User: The target is RNA polymerase subunit sigma-24 from Microbacteriaceae.

Target sequence: MTRRKIDEAEQLTEALRVASPDLLKYLQRRLPLEDAADALADVMLTAWRRVSALPRTAEESRMWLFGIARNVLSNSTRTESRRADLSGRLRGVLATAPTEGRPADEGVDVRDAIDRLAPEQAELVHLIHWDGFSITEAGHLLGVPASTARTRYQRAREDLRSTLATSPARDDDAKPLRAVR

Starting minibinder: MDREDRIEFFKFIGELVKEIAELDPQIAKLLAKIGIEKIKKLGLEEPNKEVMEAEEEIVKKHS

Co-folded model of the target and the binder:
């Protein structure tokens, strides 16, 4: 038992060392500096206390750590979302996360299109495109089957394409996709 | 969390702070400070009797 705990602790240290760059980016996209550091410390403490549940593969260990991070963020947001003003900071981070070199109207159009998605669809889009998860990984993180995540993502893509196709920022492509004449 | 677990957790935090300092030194400093504070709170929630008695003697002597 003590030897098993030591082996698990070493495995956790390696898993967190590998995941730290991405985990830090994930938290900083959603939280200001001091809150991101506190959230990371909570992830590390929670993972340490639950080290017996650490998966054996590197891929599963990464997803397990991101699951903990999402739970830490959810608890923090729930405590502060009883005050409506905190959502403004999160919106500001998302506004700067897209391409900084784009014209403002193009960035606003993409942000507006994502804002029109159902919350589940918008979250899935963020996980895949900003956080770099595969559809299967995003489904696992959200607690839904891969088939559900795939369908939800396909619908989100269709809704985004439709919204952006009616935007004037995309009209430089002179040949829209059409069924055969 | 017993004393040996807190020592091992402190080492664990220290190793990760070094890695994070290469990415963002400001986060690394905050993580080190916050990590130490969380370790202290864990010691207070599940205090070692020997540590508690030593701490009480220090308080009496400096009060």
């Amino acid at each position: 038992m003590t030897r098993r705990k030591i082996d698990e602790a070493e495995q956790l240290t390696e898993a967190l060392r590998v995941a730290s760059p991405d985990l830090l980016k994930y938290l900083q996209r959603r939280l200001p500096l001091e809150d991101a550091a506190d959230a990371l410390a909570d992830v590390m403490l929670t993972a340490w206390r639950r080290v017996s549940a650490l998966p054996r593969t590197a891929e599963e260990s990464r997803m397990w750590l991101f699951g903990i991070a999402r739970n830490v963020l959810s608890n923090s947001t729930r405590t502060e979302s009883r005050r409506a003003d905190l959502s403004g900071r999160l919106r500001g981070v998302l506004a700067t996360a897209p391409t900084e070199g784009r014209p403002a109207d193009e960035g606003v159009d993409v942000r507006d299109a994502i804002d029109r998605l159902a919350p589940e669809q918008a979250e899935l889009v963020h996980l895949i495109h900003w956080d770099g998860f595969s559809i299967t990984e995003a489904g696992h993180l959200l607690g839904v089957p891969a088939s559900t995540a795939r369908t939800r993502y396909q619908r989100a893509r269709e809704d985004l394409r439709s919204t952006l196709a009616t935007s004037p920022a995309r009209d430089d492509d002179a040949k829209p996709l059409r069924a055969v004449r | 969390m017993d004393r040996e677990d807190r020592i091992e957790f402190f080492k664990f935090i220290g190793e990760l702070v070094k890695e994070i300092a290469e990415l963002d030194p400001q986060i690394a400093k905050l993580l080190a400070k916050i990590g130490i504070e969380k370790i202290k709170k864990l010691g207070l929630e599940e205090p070692n009797k020997e540590v508690m008695e030593a701490e009480e003697e220090i308080v009496k002597k400096h009060s």

Reply: All structures and binding outcomes here are predictions from modeled target–binder complexes, not measurements.

User: Binder L16, in helix 1, rests against target L16 and M44. True or false: L16I would boost predicted affinity.

Reply: True, predicted affinity goes up, and this candidate becomes the parent. Isoleucine keeps both partners, while binder I20 gains target L40 and binder I27 loses target Q28. The different branching may settle the helix better against this nonpolar patch.

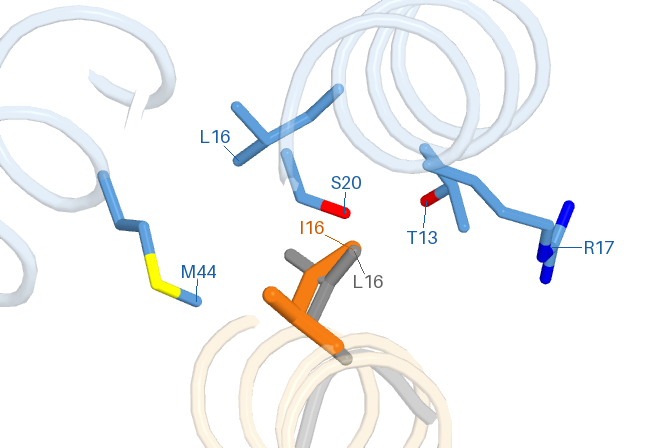
L16I beside target L16 and M44, with the old side chain gray, the new one orange and target residues blue. The close-ups each come from a single predicted structure, whose polar contacts are dashed; some don't hold up in repeat predictions, and the text doesn't count them.

User: Binder F12 sits among target L12, T13, L16, M44 and W48. Pick the word for the F12Y candidate's predicted binding: stronger or weaker?

Reply: Weaker, so the parent keeps F12. Tyrosine holds the same neighbors and hydrogen-bonds to the backbone of target M44. However, binder F9 and I13 lose that methionine, and binder D5 loses its hydrogen bond to target W48. Accommodating a hydroxyl in this greasy site may cost more than the new bond repays.

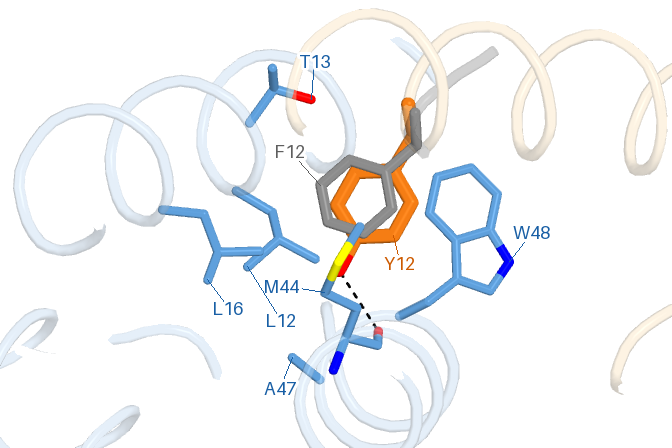
F12Y among target L12, T13, L16, M44 and W48.

User: Binder I13 touches target M44, binder E19 lies against target R17, and binder E55, in helix 3, has no lasting target contact. Suppose someone swaps in I13Y+E19I+E55L. Would that be an upgrade?

Reply: Yes, a predicted upgrade, and all three mutations carry forward. Binder Y13 spans target A41 and M44, I19 stays against target R17, and L55 remains off the interface. Binder M1 picks up target W48 and R49, and binder I27 regains target Q28, though binder K38 loses target A41 and its salt bridges to D38 and D42. Broader nonpolar contact may outweigh those losses, but no single mutation can take the credit.

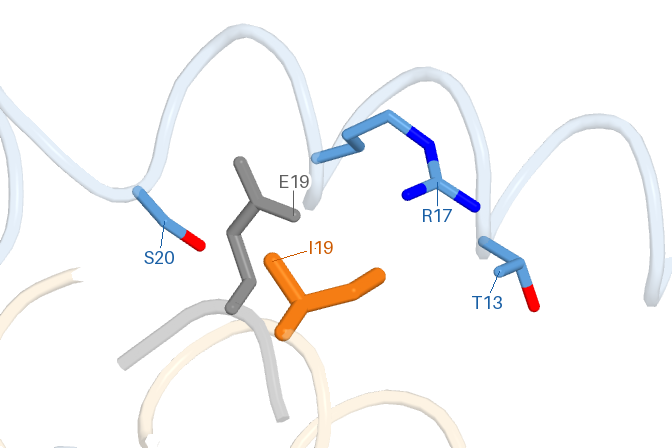
E19I near target T13, R17 and S20.

User: In this parent, binder I16 meets target T13, L16 and M44. Does I16Y leave binding unchanged?

Reply: Yes, predicted binding is about unchanged, and I16 stays. Tyrosine gives up target T13, keeps L16 and M44, reaches L40 and hydrogen-bonds to S20. The site seems to have room for a ring without rewarding it.

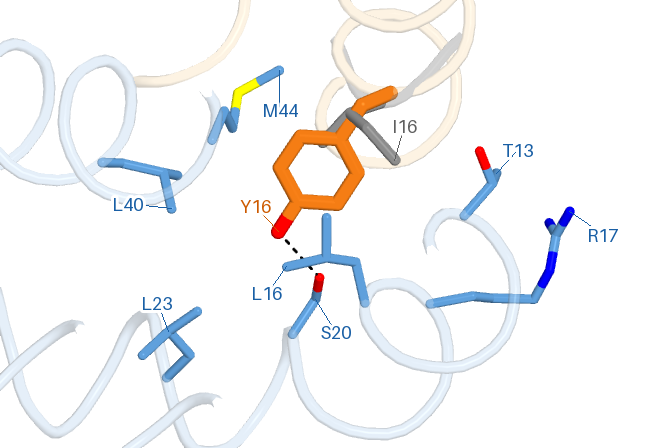
I16Y with target L16, S20, L40 and M44.

User: Binder I19 leans on target R17. What consequence does I19Y have for binding?

Reply: Essentially none is predicted, so the parent stands. The ring adds target S20, and binder I34 gains target A41. Meanwhile binder I20 loses target L24 and L40, and binder L23 loses target S20, so the gains and losses plausibly cancel.

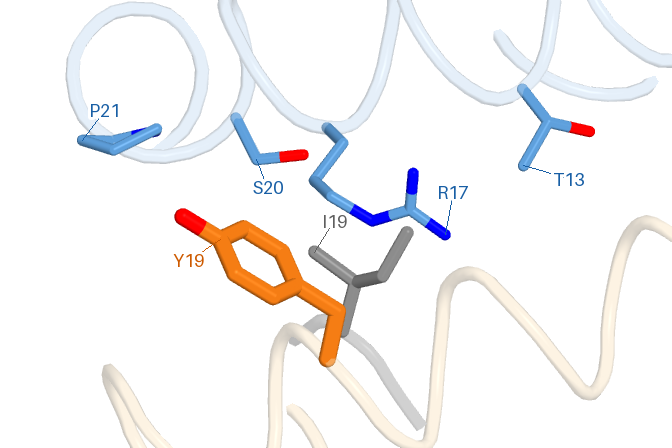
I19Y next to target R17, S20 and P21.

User: Binder K18, in helix 1, has no stable partner on the target. True or false: K18E would raise affinity.

Reply: False; computed affinity stays level, and K18 is retained. Glutamate finds no partner either, although binder E15 gains a hydrogen bond to target T13. The reversed charge is probably too far from the target to matter.

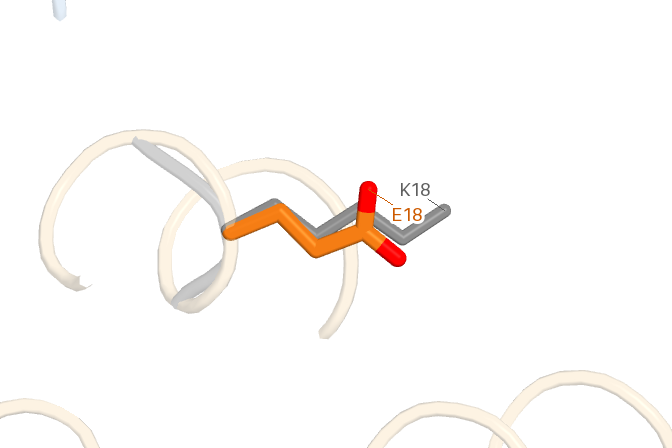
K18E, with no target residue close enough to draw.

User: Binder I34, in helix 2, contacts target A37 and D38. Is binding stronger or weaker with I34L?

Reply: Neither; it is predicted to be about equal, and the parent stays. Leucine only grazes target D38 and A41, and binder F9 loses target M44. A snug fit at position 34 appears to be dispensable.

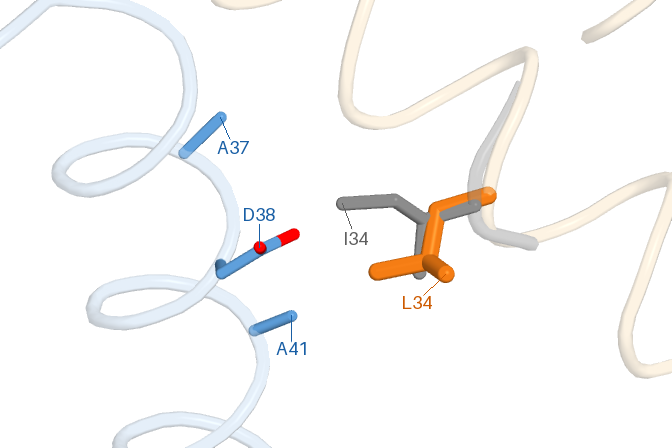
I34L facing target A37, D38 and A41.

User: Binder K11, in helix 1, makes no persistent contact with the target. Would swapping in K11E be an upgrade?

Reply: No, the prediction is more of a wash, so K11 remains. Glutamate also stays clear of the target, which likely explains why either charge serves.

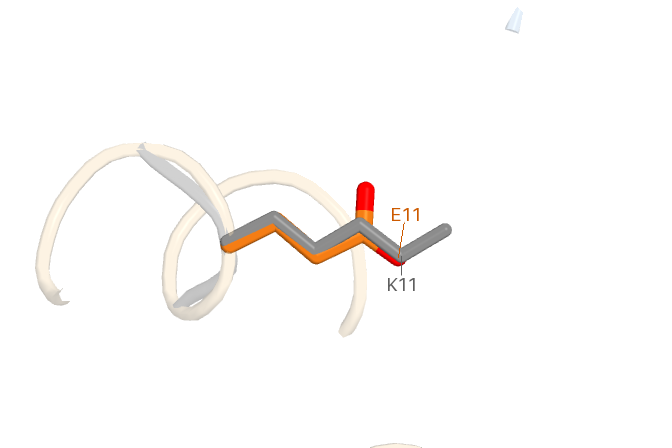
K11E, with no target residue within drawing range.

User: Binder E15 just brushes target T13. Does E15M leave binding as it is?

Reply: Yes, modeled binding is much the same, and the mutation is not kept. Methionine brushes target T13 just as lightly, so it probably buries too little surface to benefit from being nonpolar.

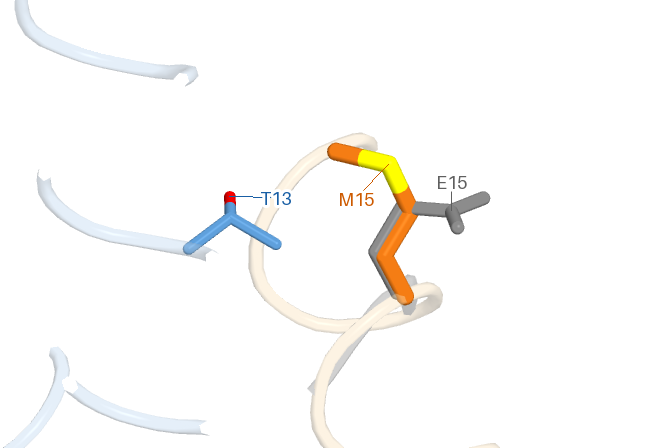
E15M alongside target T13.

User: Back to binder I34, which lies on target A37 and D38. What does I34R do to binding?

Reply: Predicted binding hardly moves, and I34 stays. Arginine lies along target D38 and A41 and forms salt bridges with D38 and D42, while binder F9 loses target M44 and binder Y13 loses target A41. Those losses may offset the bridges, and surface charge pairs often yield little because water competes for them.

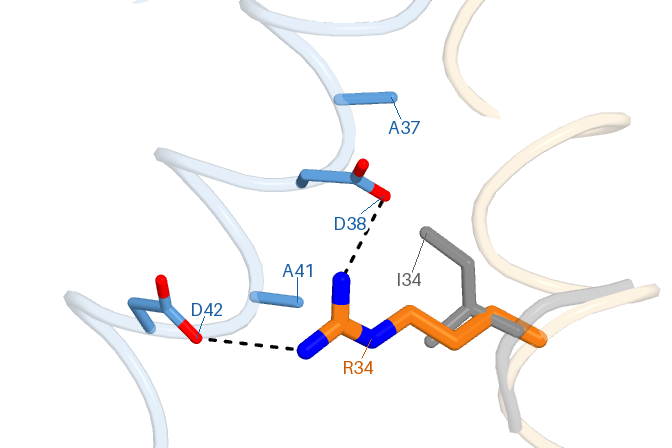
I34R with target A37, D38, A41 and D42.

User: Binder F12 now nestles against target L12, L16, M44 and W48. True or false: F12W would boost affinity.

Reply: False; expected affinity stays level, and the parent keeps F12. Tryptophan retains those partners and hydrogen-bonds to target T13. Binder I34 gains target A41, and binder L31 loses target M44. Since a larger ring fits, tyrosine's setback in an earlier parent more likely reflects the placement of its hydroxyl than sheer bulk.

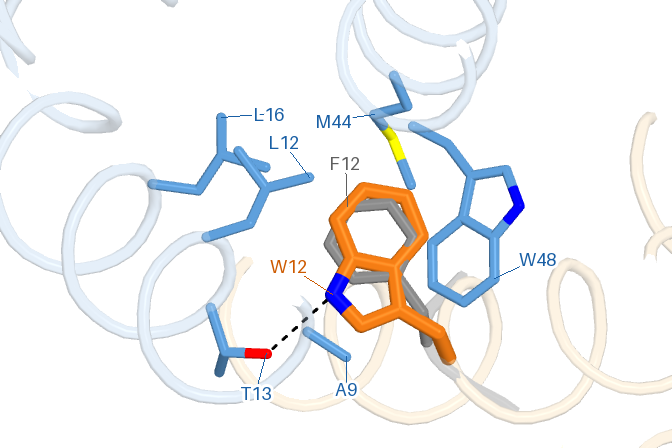
F12W amid target L12, T13, L16, M44 and W48.

User: Binder D5, early in helix 1, hydrogen-bonds to target W48. Which word fits the D5I candidate's binding: stronger or weaker?

Reply: Stronger, by prediction, making this candidate the parent. Isoleucine trades the hydrogen bond for nonpolar contact with target W48, while binder M1 loses target L45 and binder L31 loses target M44. Covering the broad indole ring is probably worth more than a polar bond that water could also supply.

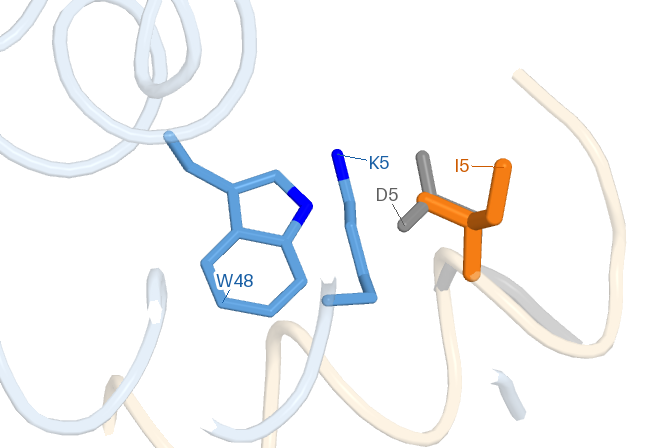
D5I near target K5 and W48.

User: Binder Y13 covers target A41 and M44. Suppose Y13D goes in. Is that an upgrade?

Reply: No, it is a large predicted downgrade, and Y13 stays. Aspartate has no lasting hold on the target, and the binder docks differently. A short, charged side chain probably cannot cover this nonpolar patch, and the acidic target residues D38 and D42 may repel it.

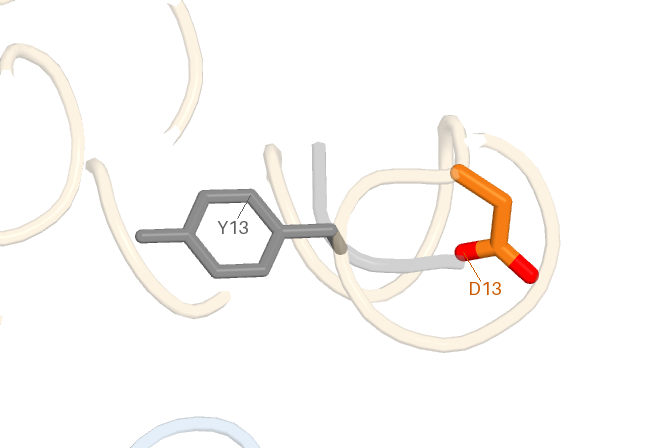
Y13D with the parent binder overlaid on the candidate's pose and no target residue near enough to draw.

User: Binder I16 touches target T13, L16 and M44. In helix 2, binder I27 meets target L24, Q28, L33 and A37, and binder L30 meets target L33, E34 and A37. Does I16Y+I27T+L30N leave binding unchanged?

Reply: No, predicted binding goes down, so the parent stands. Binder Y16 contacts target L16, L40 and M44 and hydrogen-bonds to S20. Binder T27 has only a hydrogen bond to target Q28, and N30 merely skims leucine's former partners. Because I16Y alone is neutral in an earlier parent, lost nonpolar packing on helix 2 is the likely cause, though I27T and L30N cannot be separated.

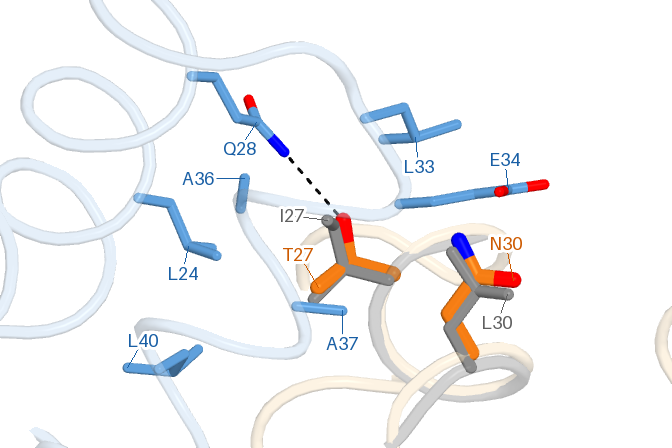
I27T+L30N opposite target L24, Q28, L33, E34 and A37.

User: Binder Y13 rests on target A41 and M44, binder I19 on target R17, and binder I27 on target L24, Q28, L33 and A37. What consequence does Y13H+I19Y+I27Y have?

Reply: Binding is predicted to weaken, and none of these mutations is kept. Binder H13 holds only target M44, Y19 adds target S20, and Y27 adds target L40 and A36, hydrogen-bonding to the latter's backbone. Binder F12 gains target T13, but binder I20 loses target L40 and binder Q26 loses target L33. I19Y alone is neutral in an earlier parent, which suggests poorer coverage by histidine, crowding by Y27, or both.

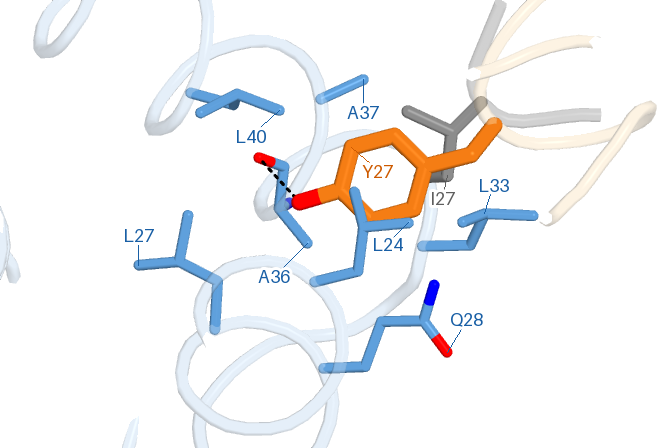
I27Y surrounded by target L24, Q28, L33, A36, A37 and L40.

User: Which candidate is best overall?

Reply: The one carrying D5I+I13Y+L16I+E19I+E55L. Its predicted binding is far better than the starting design's, and its interface is modeled with confidence.

Its sequence: MDREIRIEFFKFYGEIVKIIAELDPQIAKLLAKIGIEKIKKLGLEEPNKEVMEALEEIVKKHS

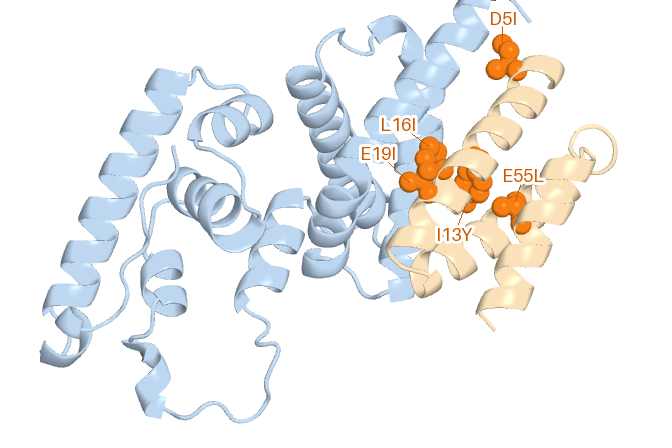
The whole final complex, with the target pale blue, the binder pale orange and side chains that differ from the start as orange spheres.

User: What does this target want from a binder?

Reply: The predictions favor a largely nonpolar face built from two helices. On binder helix 1, they favor isoleucine at 5, joining F9 against target W48, and phenylalanine or tryptophan at 12. Isoleucine or tyrosine suits position 16, against target L16 and M44. Position 13 appears to need a large, uncharged side chain, such as tyrosine over target A41 and M44.

On binder helix 2, they favor keeping aliphatic I27 and L30 against target L33 and A37, though that evidence comes from combined mutations. Binder positions 11, 15, 18, 19 and 34 tolerate the alternatives tried.

The predictions argue against aspartate at 13 above all, against tyrosine at 12, and probably against small polar residues at 27 and 30 together. Added hydrogen bonds or salt bridges bring no predicted gain in the single mutations here, so avoid giving up nonpolar packing to make them.